The target is a zinc finger DksA/TraR C4-type domain-containing protein from Candidatus Yanofskybacteria.

Target sequence: MTTEEIQKLKEILQARKDQIKTELESVAVKSPSIKGDYDPKMPNYDDDMHDEDSYVREVSDMAVNVAYEQQLEKELEDIQTTLKKIDDGTYGKCEKCAQAIHSERLKAMPVAKLCISCAKIK

Starting minibinder: SLPEMLGALKARAQLEKAMLDFWDRVEKSGDITPAEIKEATAAYQAGMEEINRRMREVAREAQRRMHQ

Predicted starting complex, target first:
């Protein structure tokens, strides 16, 4: 890949990184679901209209946020690793066999870490 | 809803696998044209953008419910 192509990918990745960080700040503040002591919607049965369907929905909505947060954290880690490789001069080499990753694959998936042969063994 | 989020995450994994399988054919076959590679890349990127948008909307909907 050319220096210009890598610089363009770096800019795309930096923009995506910033977007993910903004999303994580919003989601993490609003979803302390891993803290059992702090679960704000443990069934405080002080409402006659509250039923099991409402409780299940609340737990389901918290699970949605956890799943989304986990996906975002995985993407952020991949982007940060890729940006470090670009700065270190090691970008585009398979982490397992050190062979060059096909440039069109990197254009489609900038955070790719493995060549096709190694990725399929995984 | 949780089924919607889990479905979107599954679709994301399936799209990544389909792209891996596509690249495997490119390496083994040698008859895949540059135009076909460009089309597959565009379809992959568009699919990932749609899935990401869907995940974001499902999460925001859940957040709204938790704050009511």
């Amino acid at each position: 890949m050319t220096t210009e192509e890598i610089q363009k990918l770096k800019e795309i990745l930096q923009a995506r990184k910033d977007q993910i960080k903004t999303e994580l700040e919003s989601v993490a503040v609003k979803s302390p679901s891993i803290k059992g002591d702090y679960d704000p919607k443990m069934p405080n049965y002080d409402d006659d209209m509250h039923d099991e369907d409402s409780y299940v929905r609340e737990v389901s909505d918290m699970a949605v946020n956890v799943a989304y947060e986990q996906q975002l954290e995985k993407e952020l880690e991949d982007i940060q690793t890729t940006l470090k490789k670009i700065d270190d001069g090691t970008y585009g080499k398979c982490e397992k066999c050190a062979q060059a990753i096909h440039s069109e694959r990197l254009k489609a998936m900038p955070v790719a870490k493995l060549c096709i042969s190694c990725a399929k063994i995984k | 809803s949780l089924p919607e989020m889990l479905g979107a995450l599954k679709a994301r994994a399936q799209l990544e696998k389909a792209m891996l399988d596509f690249w495997d054919r490119v390496e083994k076959s040698g008859d895949i044209t540059p135009a076909e590679i460009k089309e597959a890349t565009a379809a992959y990127q568009a699919g990932m953008e749609e899935i990401n948008r869907r995940m974001r909307e499902v999460a925001r909907e859940a957040q709204r419910r938790m704050h009511q």

All structures and outcomes here are computed predictions, with no experimental check.

What does Lys28→His do in the binder's first helix?

Result: The substitution is predicted to be neutral. Lys28 sits near the target's Lys120, another positive charge, whereas histidine makes no lasting contact with the target. Removing that possible repulsion brings no evident gain, so the starting design remains the parent sequence.

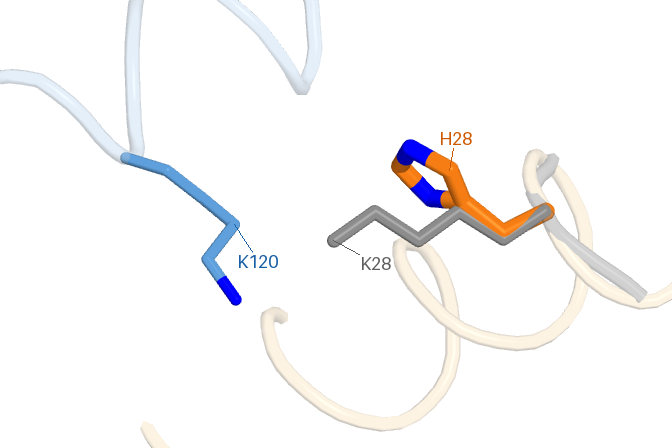
Lys28→His beside target Lys120, with the old side chain in gray, the new one in orange and the target in blue. Each close-up shows one of several predicted models, with close polar atoms joined by dashes; the text goes by what most predictions agree on, which may be fewer bonds.

How does Asp24→Gln fare, one turn earlier?

Result: It scores level with the parent sequence and is not kept. Glutamine still rests against the target's Lys120 but gives up aspartate's salt bridge, which suggests that this charge pair is dispensable.

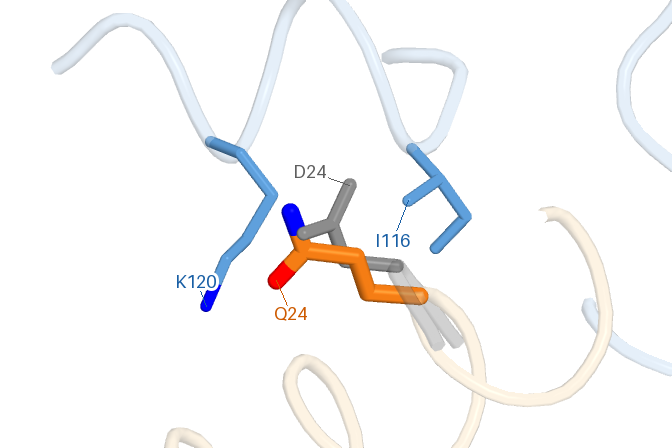
Asp24→Gln with target Ile116 and Lys120.

What about Leu2→Tyr, near the binder's N-terminus?

Result: Tyrosine is predicted to be tolerated. Like leucine, it lies against the target's Ala63 and Val64. It adds a backbone hydrogen bond with target Ser60, and binder Val58 now meets target Val64, but these extra contacts bring no advantage. Leu2 stays.

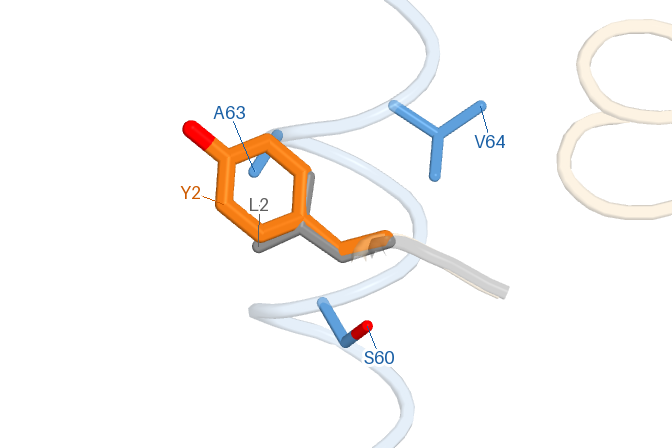
Leu2→Tyr with target Ser60, Ala63 and Val64.

What follows from Arg65→Lys, near the end of the binder's second helix?

Result: This step is predicted to be damaging. Arginine touches the target's Arg57 and forms a salt bridge with its Asp61, while lysine only rests against Asp61. The charge is unchanged, so arginine's reach and broad guanidinium group probably matter. Arg65 is retained.

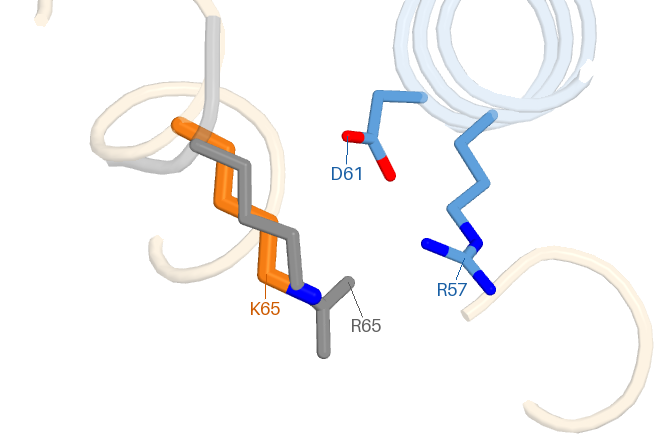
Arg65→Lys with target Arg57 and Asp61.

Back in the first helix, how does Asp24→Glu compare?

Result: It is predicted to be neutral, and Asp24 stays. The longer acid preserves the salt bridge to target Lys120 but fits less closely against it, and binder His67 loses contact with target Lys30. Aspartate, glutamine and glutamate all seem to serve about equally here.

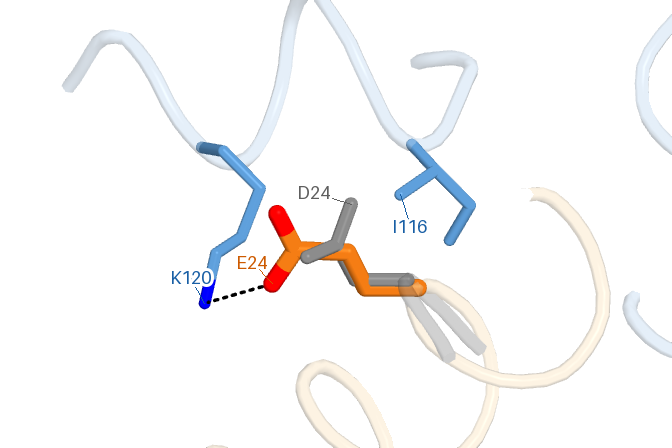
Asp24→Glu with target Ile116 and Lys120.

What happens with Leu20→Asp in the same helix?

Result: The substitution is predicted to be beneficial and enters the parent sequence. Leucine made a nonpolar contact with the target's Ala119. Aspartate instead forms a salt bridge with target Arg105 and sits against Ile116. A short acid probably suits this spot because it gives the nearby arginine a charge partner.

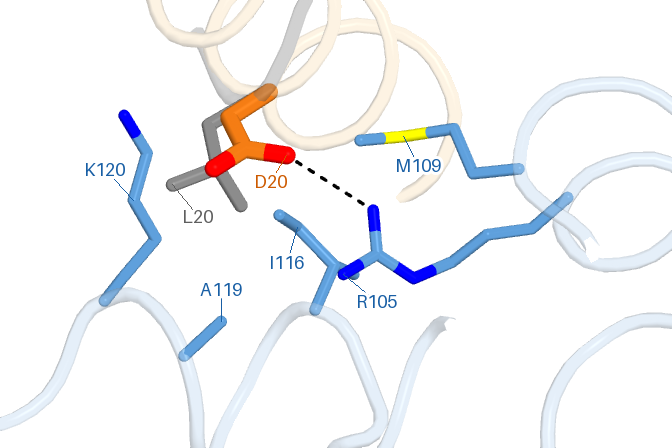
Leu20→Asp with target Arg105, Met109, Ile116, Ala119 and Lys120.

How does Glu27→Tyr fare, two turns farther along?

Result: It scores below the new parent sequence, so Glu27 remains. Both side chains lean on the target's Ile116, and the variant even gains a salt bridge between binder Arg56 and target Glu23. The contacts do not explain the decline.

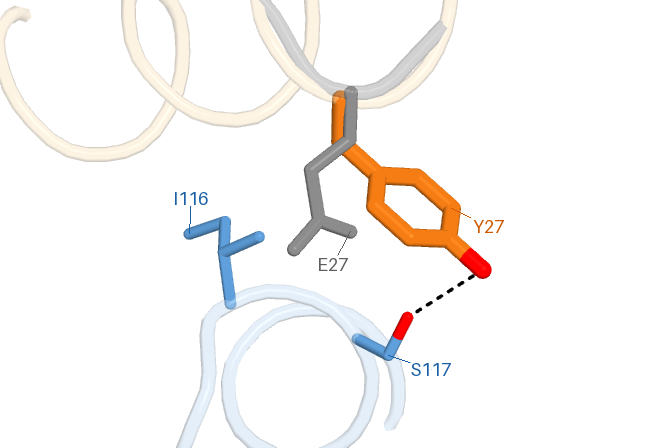
Glu27→Tyr with target Ile116 and Ser117.

Returning to binder position 20, what does Asp20→Tyr do?

Result: It is predicted to be deleterious. The ring touches the target's Met109, Ile116 and Ala119, but the salt bridge to Arg105 disappears. Nearby, target Lys120 switches its salt bridge from binder Asp21 to Asp24 and lies close to binder Lys28. With both leucine and tyrosine trailing aspartate, charge pairing appears more valuable here than nonpolar surface. Asp20 is kept.

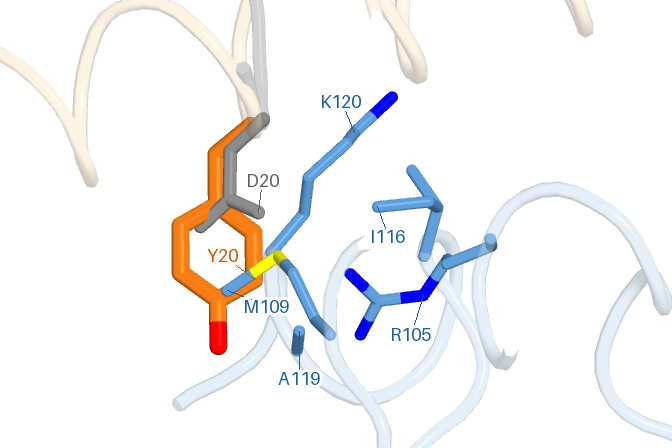
Asp20→Tyr with target Arg105, Met109, Ile116, Ala119 and Lys120.

What is the effect of Ala62→Gly in the second helix?

Result: This step scores below the parent sequence and is dropped. Alanine nestles against the target's Asp61 and Val64, whereas glycine only grazes Asp61. Binder Gln63, Arg65 and Met66 also lose packing against target Lys30, Asp61 and Met62, respectively. The missing methyl group and glycine's greater flexibility may together loosen this end of the helix.

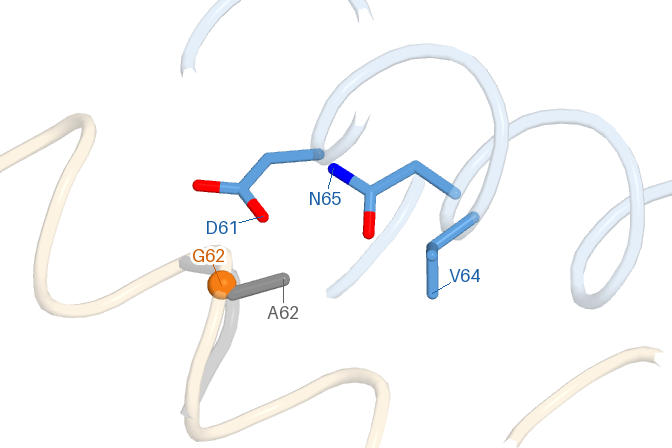
Ala62→Gly with target Asp61, Val64 and Asn65.

How does the design respond to Met55→Arg, two turns earlier?

Result: The substitution is predicted to be strongly damaging, and Met55 stays. Methionine lies against the target's Tyr68. Arginine keeps that contact and adds a hydrogen bond to target Gln71 and a salt bridge to Glu75, but it also brings positive charge near target Arg16. That repulsion, or the cost of partly burying a charge, may outweigh the new bonds.

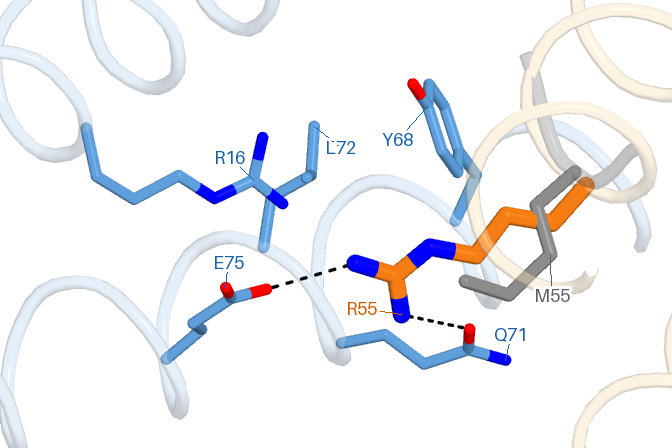
Met55→Arg with target Arg16, Tyr68, Gln71, Leu72 and Glu75.

What about Thr41→Phe, nearer the start of the second helix?

Result: It scores far below the parent sequence and is discarded. Threonine sits against the target's Ala108. Phenylalanine touches both Ala108 and Lys107, but binder Gln45 loses its hydrogen bond to the Lys107 backbone. The ring may be too bulky for such a close approach between the chains.

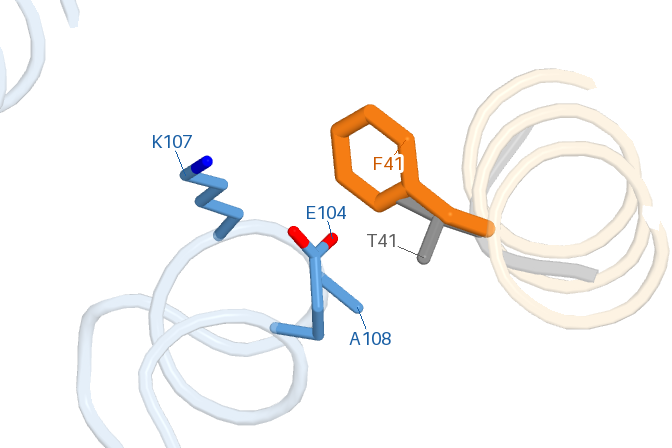
Thr41→Phe with target Glu104, Lys107 and Ala108.

What does Trp23→Met do in the first helix?

Result: It is predicted to be advantageous and joins Asp20 in the parent sequence. Tryptophan spans the target's His102, Glu104, Arg105 and Ile116, while methionine reaches only Glu104 and Arg105. Elsewhere, binder Met19 now meets target Met109, binder Asp24 meets target Ile116, and binder Gln45 hydrogen-bonds to the backbone of target Ala108, although binder Gln63 leaves target Lys30. A slimmer, more flexible side chain may let its neighbors settle closer to the target.

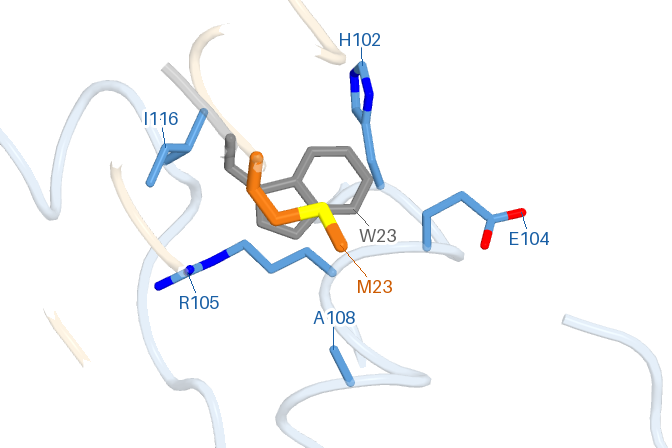
Trp23→Met with target His102, Glu104, Arg105, Ala108 and Ile116.

How does Arg56→Lys fare in the second helix?

Result: It scores about the same as the parent sequence, which keeps Arg56. Arginine touches the target's Glu23 and lies near the like-charged Arg16. Lysine avoids Arg16, forms a salt bridge with Glu23 and reaches target Tyr68, but binder Arg12 loses its bridge to target Glu75. The gains and the loss may cancel.

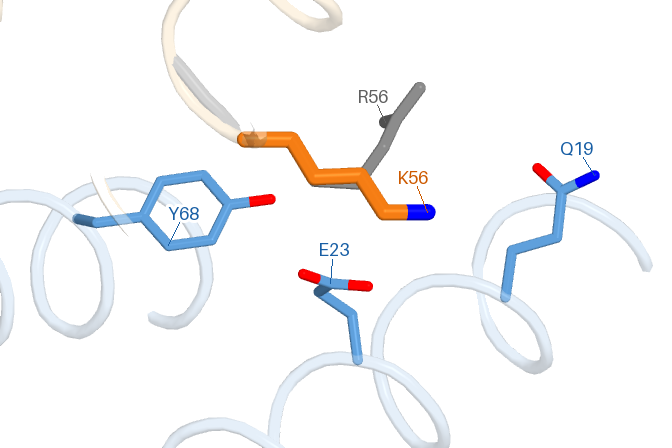
Arg56→Lys with target Gln19, Glu23 and Tyr68.

What follows from Asn52→Arg, one turn earlier?

Result: This step is predicted to be neutral and is not carried forward. Asparagine only brushes the target's Arg16. Arginine forms a salt bridge with target Glu75 while placing its charge near Arg16, so attraction and repulsion plausibly offset each other.

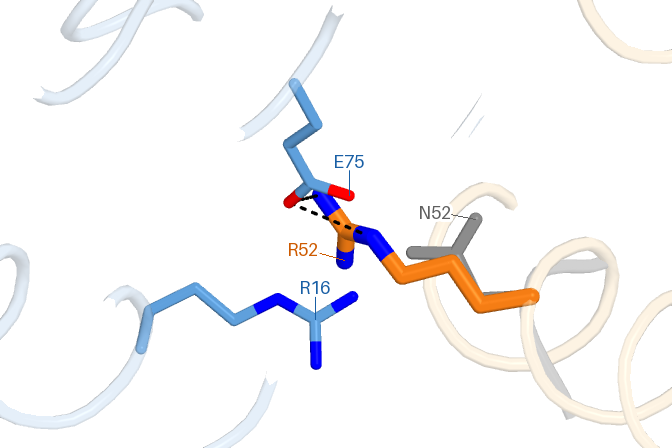
Asn52→Arg with target Arg16 and Glu75.

What happens with Gln45→His in the same helix?

Result: Histidine is predicted to be tolerated, with no gain, so Gln45 remains. Both side chains hydrogen-bond to the target backbone at Lys107 and Ala108, which probably explains their similar showing. The variant also brings binder Met19 against Ala108.

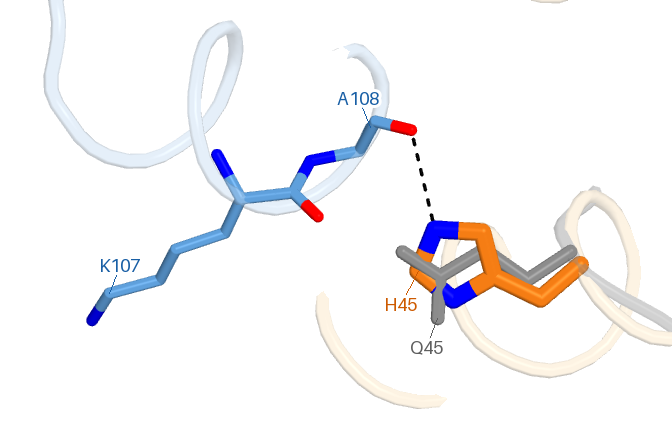
Gln45→His with target Lys107 and Ala108.

How does Leu2→Met compare, at the start of the first helix?

Result: It scores level with the parent sequence and is not adopted. Methionine covers the target's Ala63 and Val64 as leucine does, consistent with a patch that accepts various hydrophobic shapes. The salt bridge from binder Arg12 to target Glu75 is lost without evident cost.

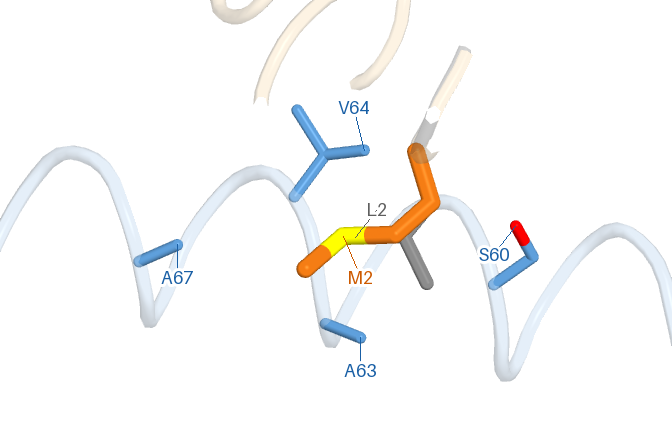
Leu2→Met with target Ser60, Ala63, Val64 and Ala67.

The best design overall carries Leu20→Asp + Trp23→Met. It scores far above the starting design, and its interface is predicted with confidence.

Final sequence: SLPEMLGALKARAQLEKAMDDFMDRVEKSGDITPAEIKEATAAYQAGMEEINRRMREVAREAQRRMHQ

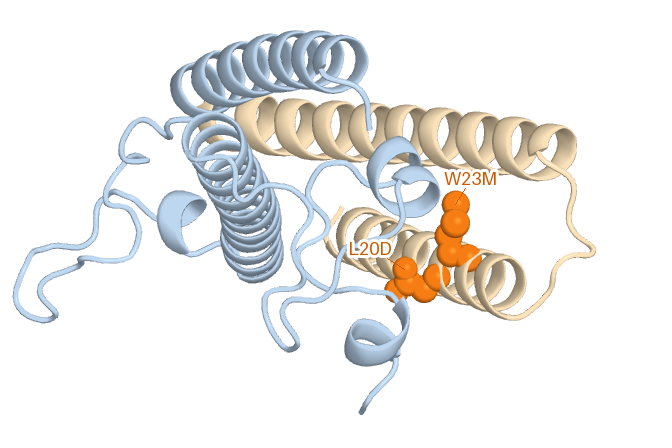
The final complex, with the target in pale blue, the binder in pale orange and the side chains from Leu20→Asp + Trp23→Met as orange spheres.

The predictions favor a binder that engages two regions of this target. Around target Arg105, Ala108 and Ile116, they favor a short acid at binder position 20 to pair with the arginine, and methionine over tryptophan at 23. Position 41 appears to need a compact side chain such as threonine, and 45 one that can hydrogen-bond to the target backbone, such as glutamine or histidine. Large aromatic rings fare worse at binder positions 20, 23, 27 and 41.

Along the target helix bearing Asp61, Val64 and Tyr68, the predictions favor uncharged methionine at binder position 55 against the tyrosine, alanine at 62 for a close fit, and arginine at 65 to pair with the aspartate. Binder positions 2, 24, 28, 52 and 56 accept the alternatives tried. Besides those bulky rings, the choices to avoid for predicted binding are arginine at 55, glycine at 62 and lysine at 65.